Target, a DinB family protein from Gemmatimonadota: MRRWTGIVLTGLALCSAPVLTAQAAPSTAAGFAAEALLQFKESMPKFIALAEAMPADKYGWSPGPGVMTVAKVYAHVAHYNYLYPATSLGVPAPGGRDGDATEDIADKARIVALLKESAEHVRAVVAGLRDPSEETIQYGRAVPQWSVLLQLVAHMNEHLGQSIAYARMNGIVPPWSR

Starting minibinder, 68 residues: GLVEEARALIAKAEAGEATRADMFDAYRIARELLKVVKNDPDAKEERVLLPKVLDVNAELSDKYMLGR

Predicted starting complex, target first:
Amino acid sequence: MRRWTGIVLTGLALCSAPVLTAQAAPSTAAGFAAEALLQFKESMPKFIALAEAMPADKYGWSPGPGVMTVAKVYAHVAHYNYLYPATSLGVPAPGGRDGDATEDIADKARIVALLKESAEHVRAVVAGLRDPSEETIQYGRAVPQWSVLLQLVAHMNEHLGQSIAYARMNGIVPPWSR
Amino acid sequence: GLVEEARALIAKAEAGEATRADMFDAYRIARELLKVVKNDPDAKEERVLLPKVLDVNAELSDKYMLGR
């Protein structure tokens, strides 16, 4: 019984790997890129709404010595929305916004504008990707371009969680929670 | 050329002299080396240099981007 079943798999199923052609499977890289963009479009408006809801006089607040201020966290997210495309997708940041000075912006009106503009930059970068499976370099590794998008979204959401905590510590309820 | 740029970058990093701007050069040079290595089986020197430039990119990225 077992030897005959094994022979059928090895003998008659010698072509048991029929041409399982890739044309039957959707592009995995395109799917990952589309999902990263979808999650970015879900989360980034929350970040912007939170930045708008935070009173300007709280922008200098931090939870303790050596911890980033509210303004710094917001500018840092906007900065990395420019920095990841510049360092790993070959898309230059307009106005040198991938530079460290971008995180020195502390004025509420300027930060909210910067967050909005950085979100549009990411959307344009994704729309311009010709092949999300094409390899690039990030953190010393050859990775597909969709993986850079994954890192960008993960980093932004890391700080969204931080920013929600900051807001609630200051008595600010996130707008989407009301 | 690309080989000379790669060697200069590696030497700068080994001397402890690499800067934040060199992180962008490490990205560009690594990407160009990767293209050459993939498309040219005789690119022996580029194949040796690519891992070293990738290491420079990793080191500078850790220094200038992973300080969360």

The target site combines a largely nonpolar helical patch (Y80, L83, Y84, T87), an acidic edge (D98, D100) and a stretch of strand and loop from E134 to G140. The binder meets it mainly through helix 2, including positions 20 to 38, and helix 3, including positions 50 to 65. All structures and binding effects here are computed, and none has been tested by experiment. Each variant is built on and compared with the best design so far, called the reference.

## Variant 1

What does F24Y/N57K do to the starting binder? Predicted affinity decreases sharply, and no reliable binding pose emerges. In the reference, binder F24 lies against target L83, A86, T87 and D98, while binder N57 hydrogen-bonds to the backbone of target G140. The added hydroxyl or the longer, charged lysine could disturb these contacts.

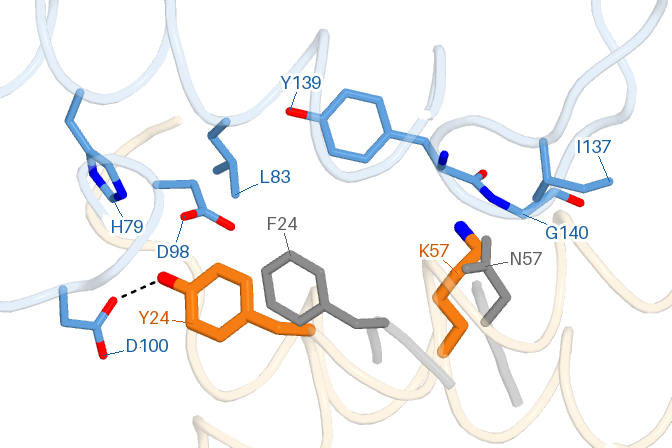
F24Y/N57K near target L83, D98 and G140, with old side chains gray, new ones orange and target residues blue. Throughout, dashed lines are the polar contacts of just the one model drawn; the text follows the consensus of the predictions, so the two can differ.

## Variant 2

How does F24R/S61V fare? It is a much poorer predicted binder, with no dependable placement on the target. Arginine replaces the aromatic ring at binder position 24, and valine puts a branched group where the small S61 meets target Y139. This pair alone cannot show which matters more.

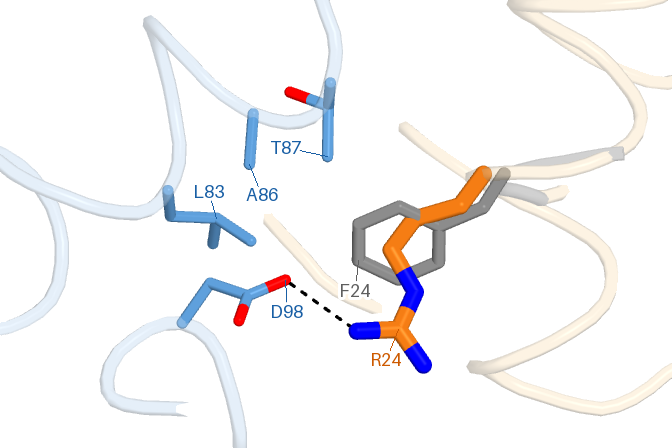
F24R beside target L83, A86, T87 and D98.

## Variant 3

What follows from R20Q/M65S? The design is far less likely to bind, by the model, and its pose is uncertain. Glutamine lacks the charge behind binder R20's salt bridge to target D100. Serine is probably too short to replace binder M65 among target Y80, L83, Y84, T87 and Y139.

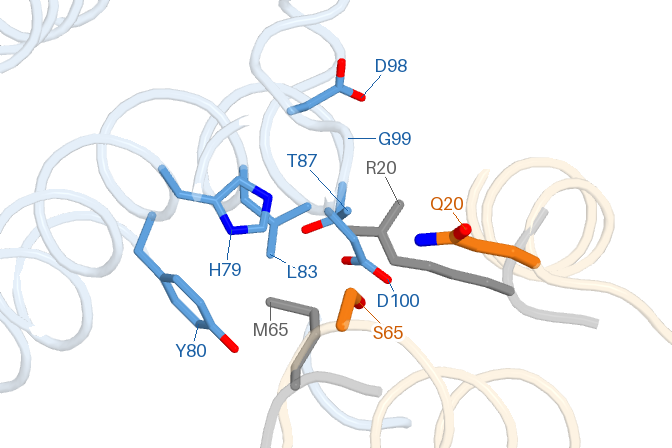
R20Q/M65S with target Y80, L83, D98 and D100.

## Variant 4

Does L54D/N57H suit helix 3? The pair is predicted to be strongly deleterious and yields no convincing complex. Binder L54 normally covers target I137 and G140, where burying an aspartate would probably be costly. Histidine may also fail to reproduce the backbone hydrogen bond made by binder N57.

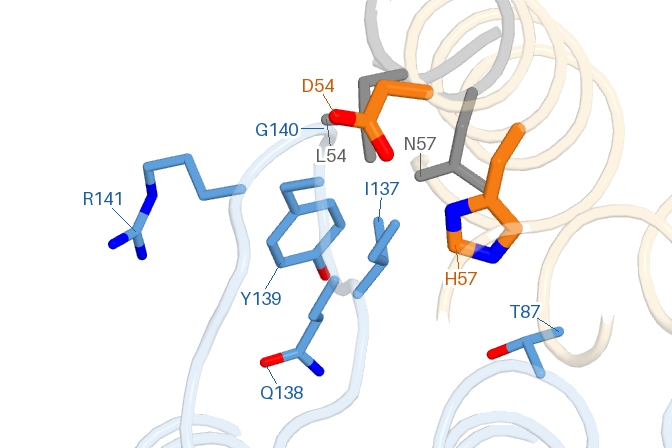
L54D/N57H facing the target stretch from I137 to R141.

## Variant 5

What happens with the lysines of E14K/A21K? The change is predicted to be neutral, so the reference stays. Neither binder position 14, in helix 1, nor position 21 holds a lasting target contact before or after, which likely explains the indifference.

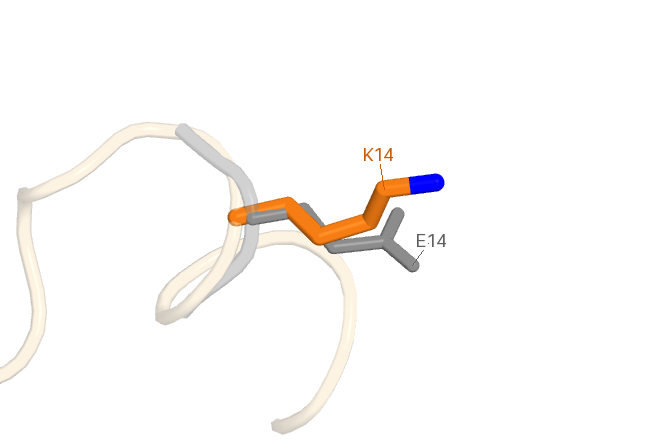
E14K, with no target residue near enough to draw.

## Variant 6

How do the nonpolar substitutions L54V/S61I compare? Predicted affinity decreases greatly, leaving no trustworthy pose. Valine shortens the binder's reach toward target I137, while isoleucine adds bulk beside target Y139. As in variant 2, a branched residue at binder position 61 accompanies a large loss, suggesting limited room there.

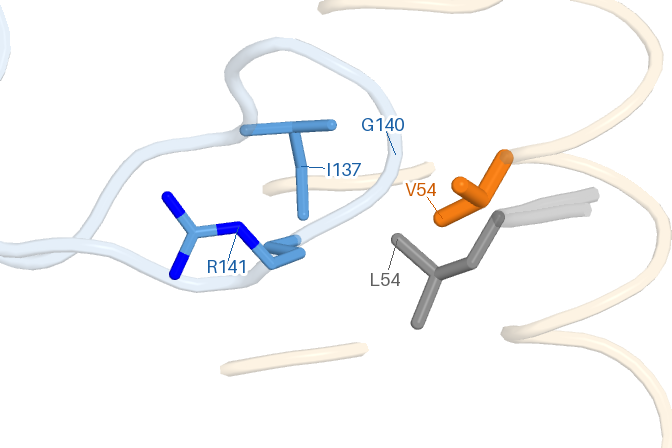
L54V next to target I137, G140 and R141.

## Variant 7

What is the effect of R31Y/Y64I? It is computed to be highly unfavorable, and the binder's placement becomes unclear. Tyrosine cannot keep the salt bridge from binder R31 to target E134. Binder Y64 only grazes target Y80, but its replacement may contribute too.

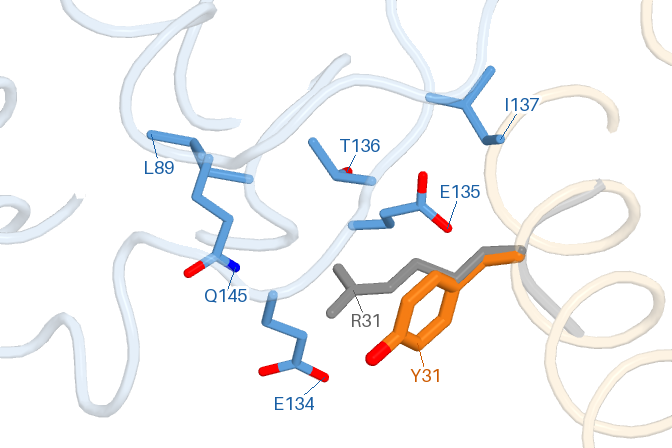
R31Y, overlaid on the reference pose, near target E134, E135 and I137.

## Variant 8

Where does Y27I/A30R rank? It is a far poorer predicted binder, without a settled pose. Binder Y27 spans target T87, S88, G90 and I137, hydrogen-bonding to T136 and the G90 backbone. Isoleucine has neither its reach nor its hydroxyl, and arginine may crowd the spot where binder A30 meets target I137.

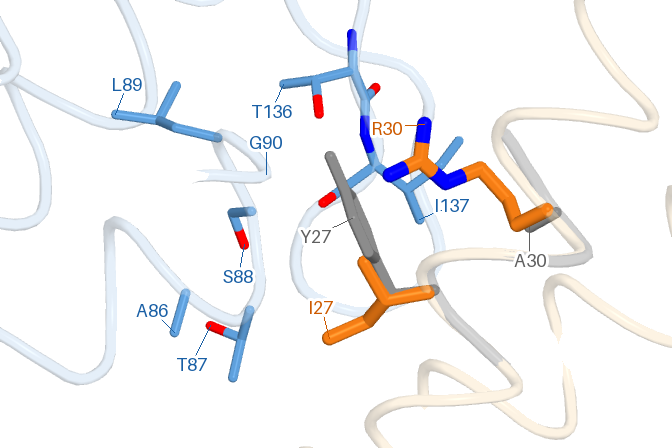
Y27I/A30R, placed on the reference pose, among target T87, G90, T136 and I137.

## Variant 9

And K38V/Y64R? By the model, this variant is much less likely to bind, and no clear arrangement forms. Valine removes the charge that pairs binder K38 with target E135, while arginine brings a charge to binder position 64, near target Y80. Either could be responsible.

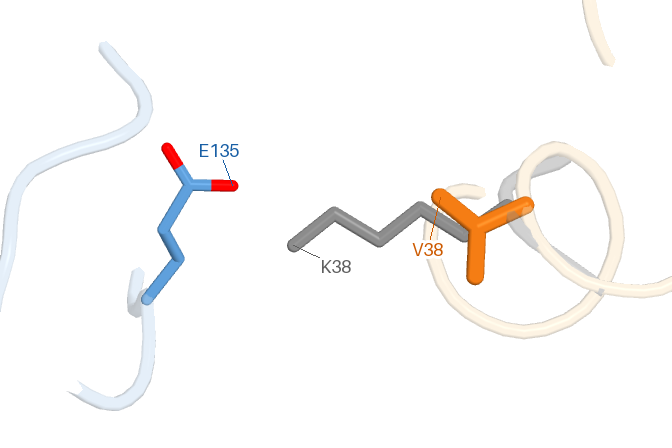
K38V, superimposed on the reference pose, opposite target E135.

## Variant 10

What comes of L50Y/D62N? Predicted affinity increases, and this variant becomes the reference. Neither original residue has a persistent target contact. Now binder Y50 brushes target I137 and A142, and binder N62 lightly touches target Y139. Helix 3 may benefit from the wider footprint, though such faint contacts hardly explain the gain.

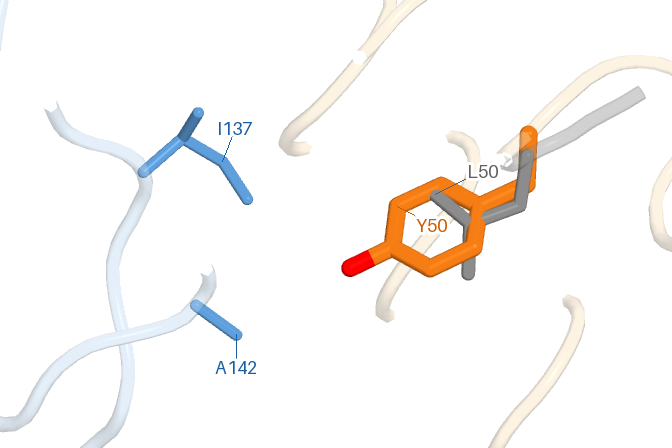
L50Y alongside target I137 and A142.

## Variant 11

How does the new reference respond to R20Y/L66G? The pair is computed to be favorable, and both substitutions are carried forward. Binder Y20 gives up the salt bridge to target D100 but, like arginine, hydrogen-bonds to target H79 and the D98 backbone and rests against G99 and D100. A positive charge thus appears dispensable here.

Binder position 66, in a loop, has no stable contact in either design. Elsewhere, binder L34 gains contact with target I137, and binder M65 gains a backbone hydrogen bond with target Y139. Glycine might let the end of helix 3 adjust, but its effect is not isolated.

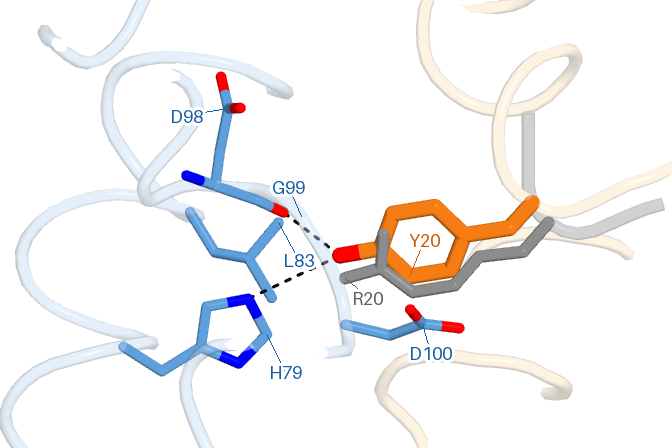
R20Y near target H79, D98, G99 and D100.

## Variant 12

Does F24I/M65L shift the balance? Predicted affinity is about unchanged, and the pair is not kept. Binder I24 only skims the patch that phenylalanine covers, while binder L65 retains target Y80, L83 and Y139 but loses Y84 and T87. Binder Y27 trades target S88, L89 and G90 for Q138 and the Y139 backbone, and binder R31 gains a hydrogen bond to the target T87 backbone. These gains may offset the losses.

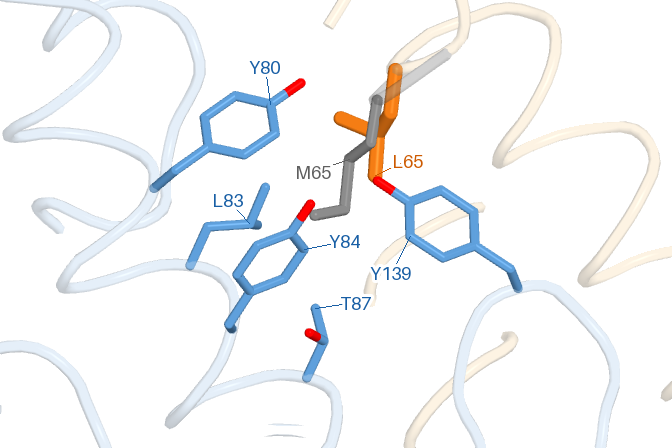
M65L among target Y80, L83, Y84, T87 and Y139.

## Variant 13

What about E14S/A21K? It is predicted to be neutral and leaves the reference in place. As in variant 5, neither binder position engages the target consistently with the old or new side chain.

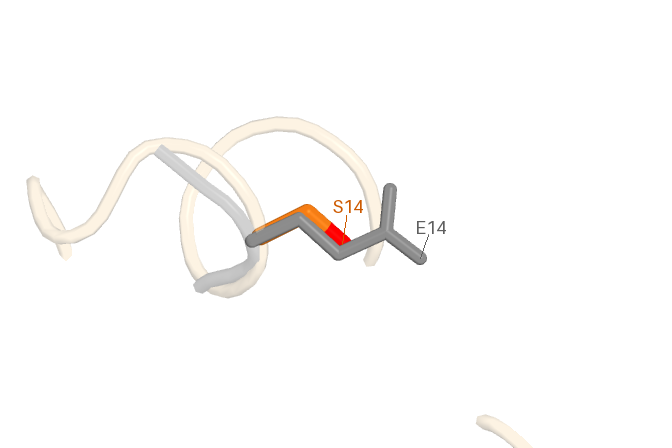
E14S, with no target residue within drawing distance.

## Variant 14

How does Y27I/R31N turn out? It is computed to be very unfavorable. Binder I27 retains only target T87, losing tyrosine's other contacts and its hydrogen bonds. Binder N31, like the arginine in this reference, touches the target only lightly. Binder Y20 also loses its hydrogen bond to target H79, and binder L34 leaves target I137. Together with variant 8, this points to Y27I, although it is never tested alone.

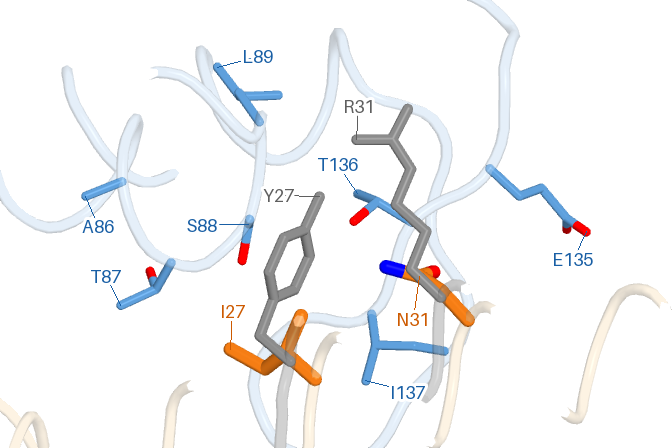
Y27I/R31N with target T87, S88, T136 and I137.

## Variant 15

What does L54F/N57D bring? The design is far less likely to bind, by the model, and lacks a credible pose. Phenylalanine may fit poorly against target I137 and G140. Aspartate resembles asparagine in shape but lacks its amide hydrogen-bond donor, which could matter at the target G140 backbone.

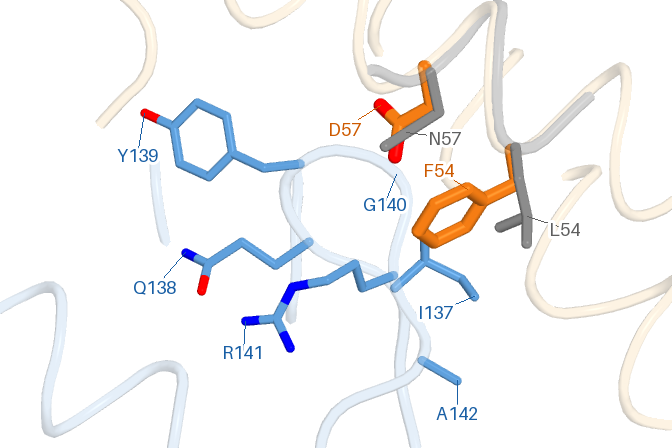
L54F/N57D, laid over the reference pose, beside target I137, Y139 and G140.

## Variant 16

What results from F24R/K38R? It is a better predicted binder and becomes the reference. Binder R24 exchanges phenylalanine's packing for a salt bridge to target D98, and binder R38 preserves the bridge to target E135. Binder Y27 and R31 rearrange as in variant 12, so that shift alone is unlikely to explain the gain. F24R also appears in variant 2, which casts suspicion on S61V there, though the surrounding sequence differs.

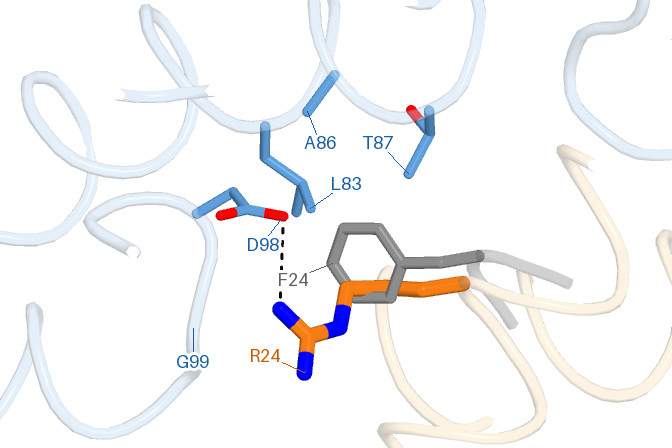
F24R near target L83, T87, D98 and G99.

## The resulting design

Variant 16 is the best overall and a far better predicted binder than the start. It carries R20Y/F24R/K38R/L50Y/D62N/L66G: GLVEEARALIAKAEAGEATYADMRDAYRIARELLKVVRNDPDAKEERVLYPKVLDVNAELSNKYMGGR

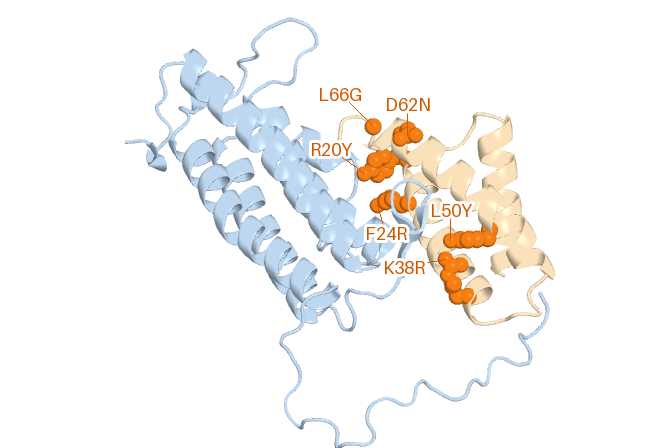
The final complex, with the target pale blue, the binder pale orange and side chains that differ from the start as orange spheres.

## What this target wants

The predictions favor a binder that surrounds target I137 with nonpolar surface, supplied here by Y27, A30, L34, Y50 and L54. Binder position 27 appears to need tyrosine's reach and hydrogen bonding. Along helix 3, the preferred residues are asparagine at 57 for the target G140 backbone, a small serine at 61 beside target Y139, and methionine or leucine at 65 against target Y80 and L83.

At the edges, the models favor binder Y20 hydrogen-bonding to target H79 and the D98 backbone, and positive side chains at binder positions 24 and 38 facing target D98 and E135. Position 24 also accepts nonpolar residues, while binder positions 14 and 21 seem to matter little.

Because substitutions come in pairs, each preference is an inference. With that caution, the predictions argue against removing the binder's aromatic rings at 27 or 64, enlarging 30 or 61, replacing L54 or N57, dropping the charge at 38, or making 65 small and polar.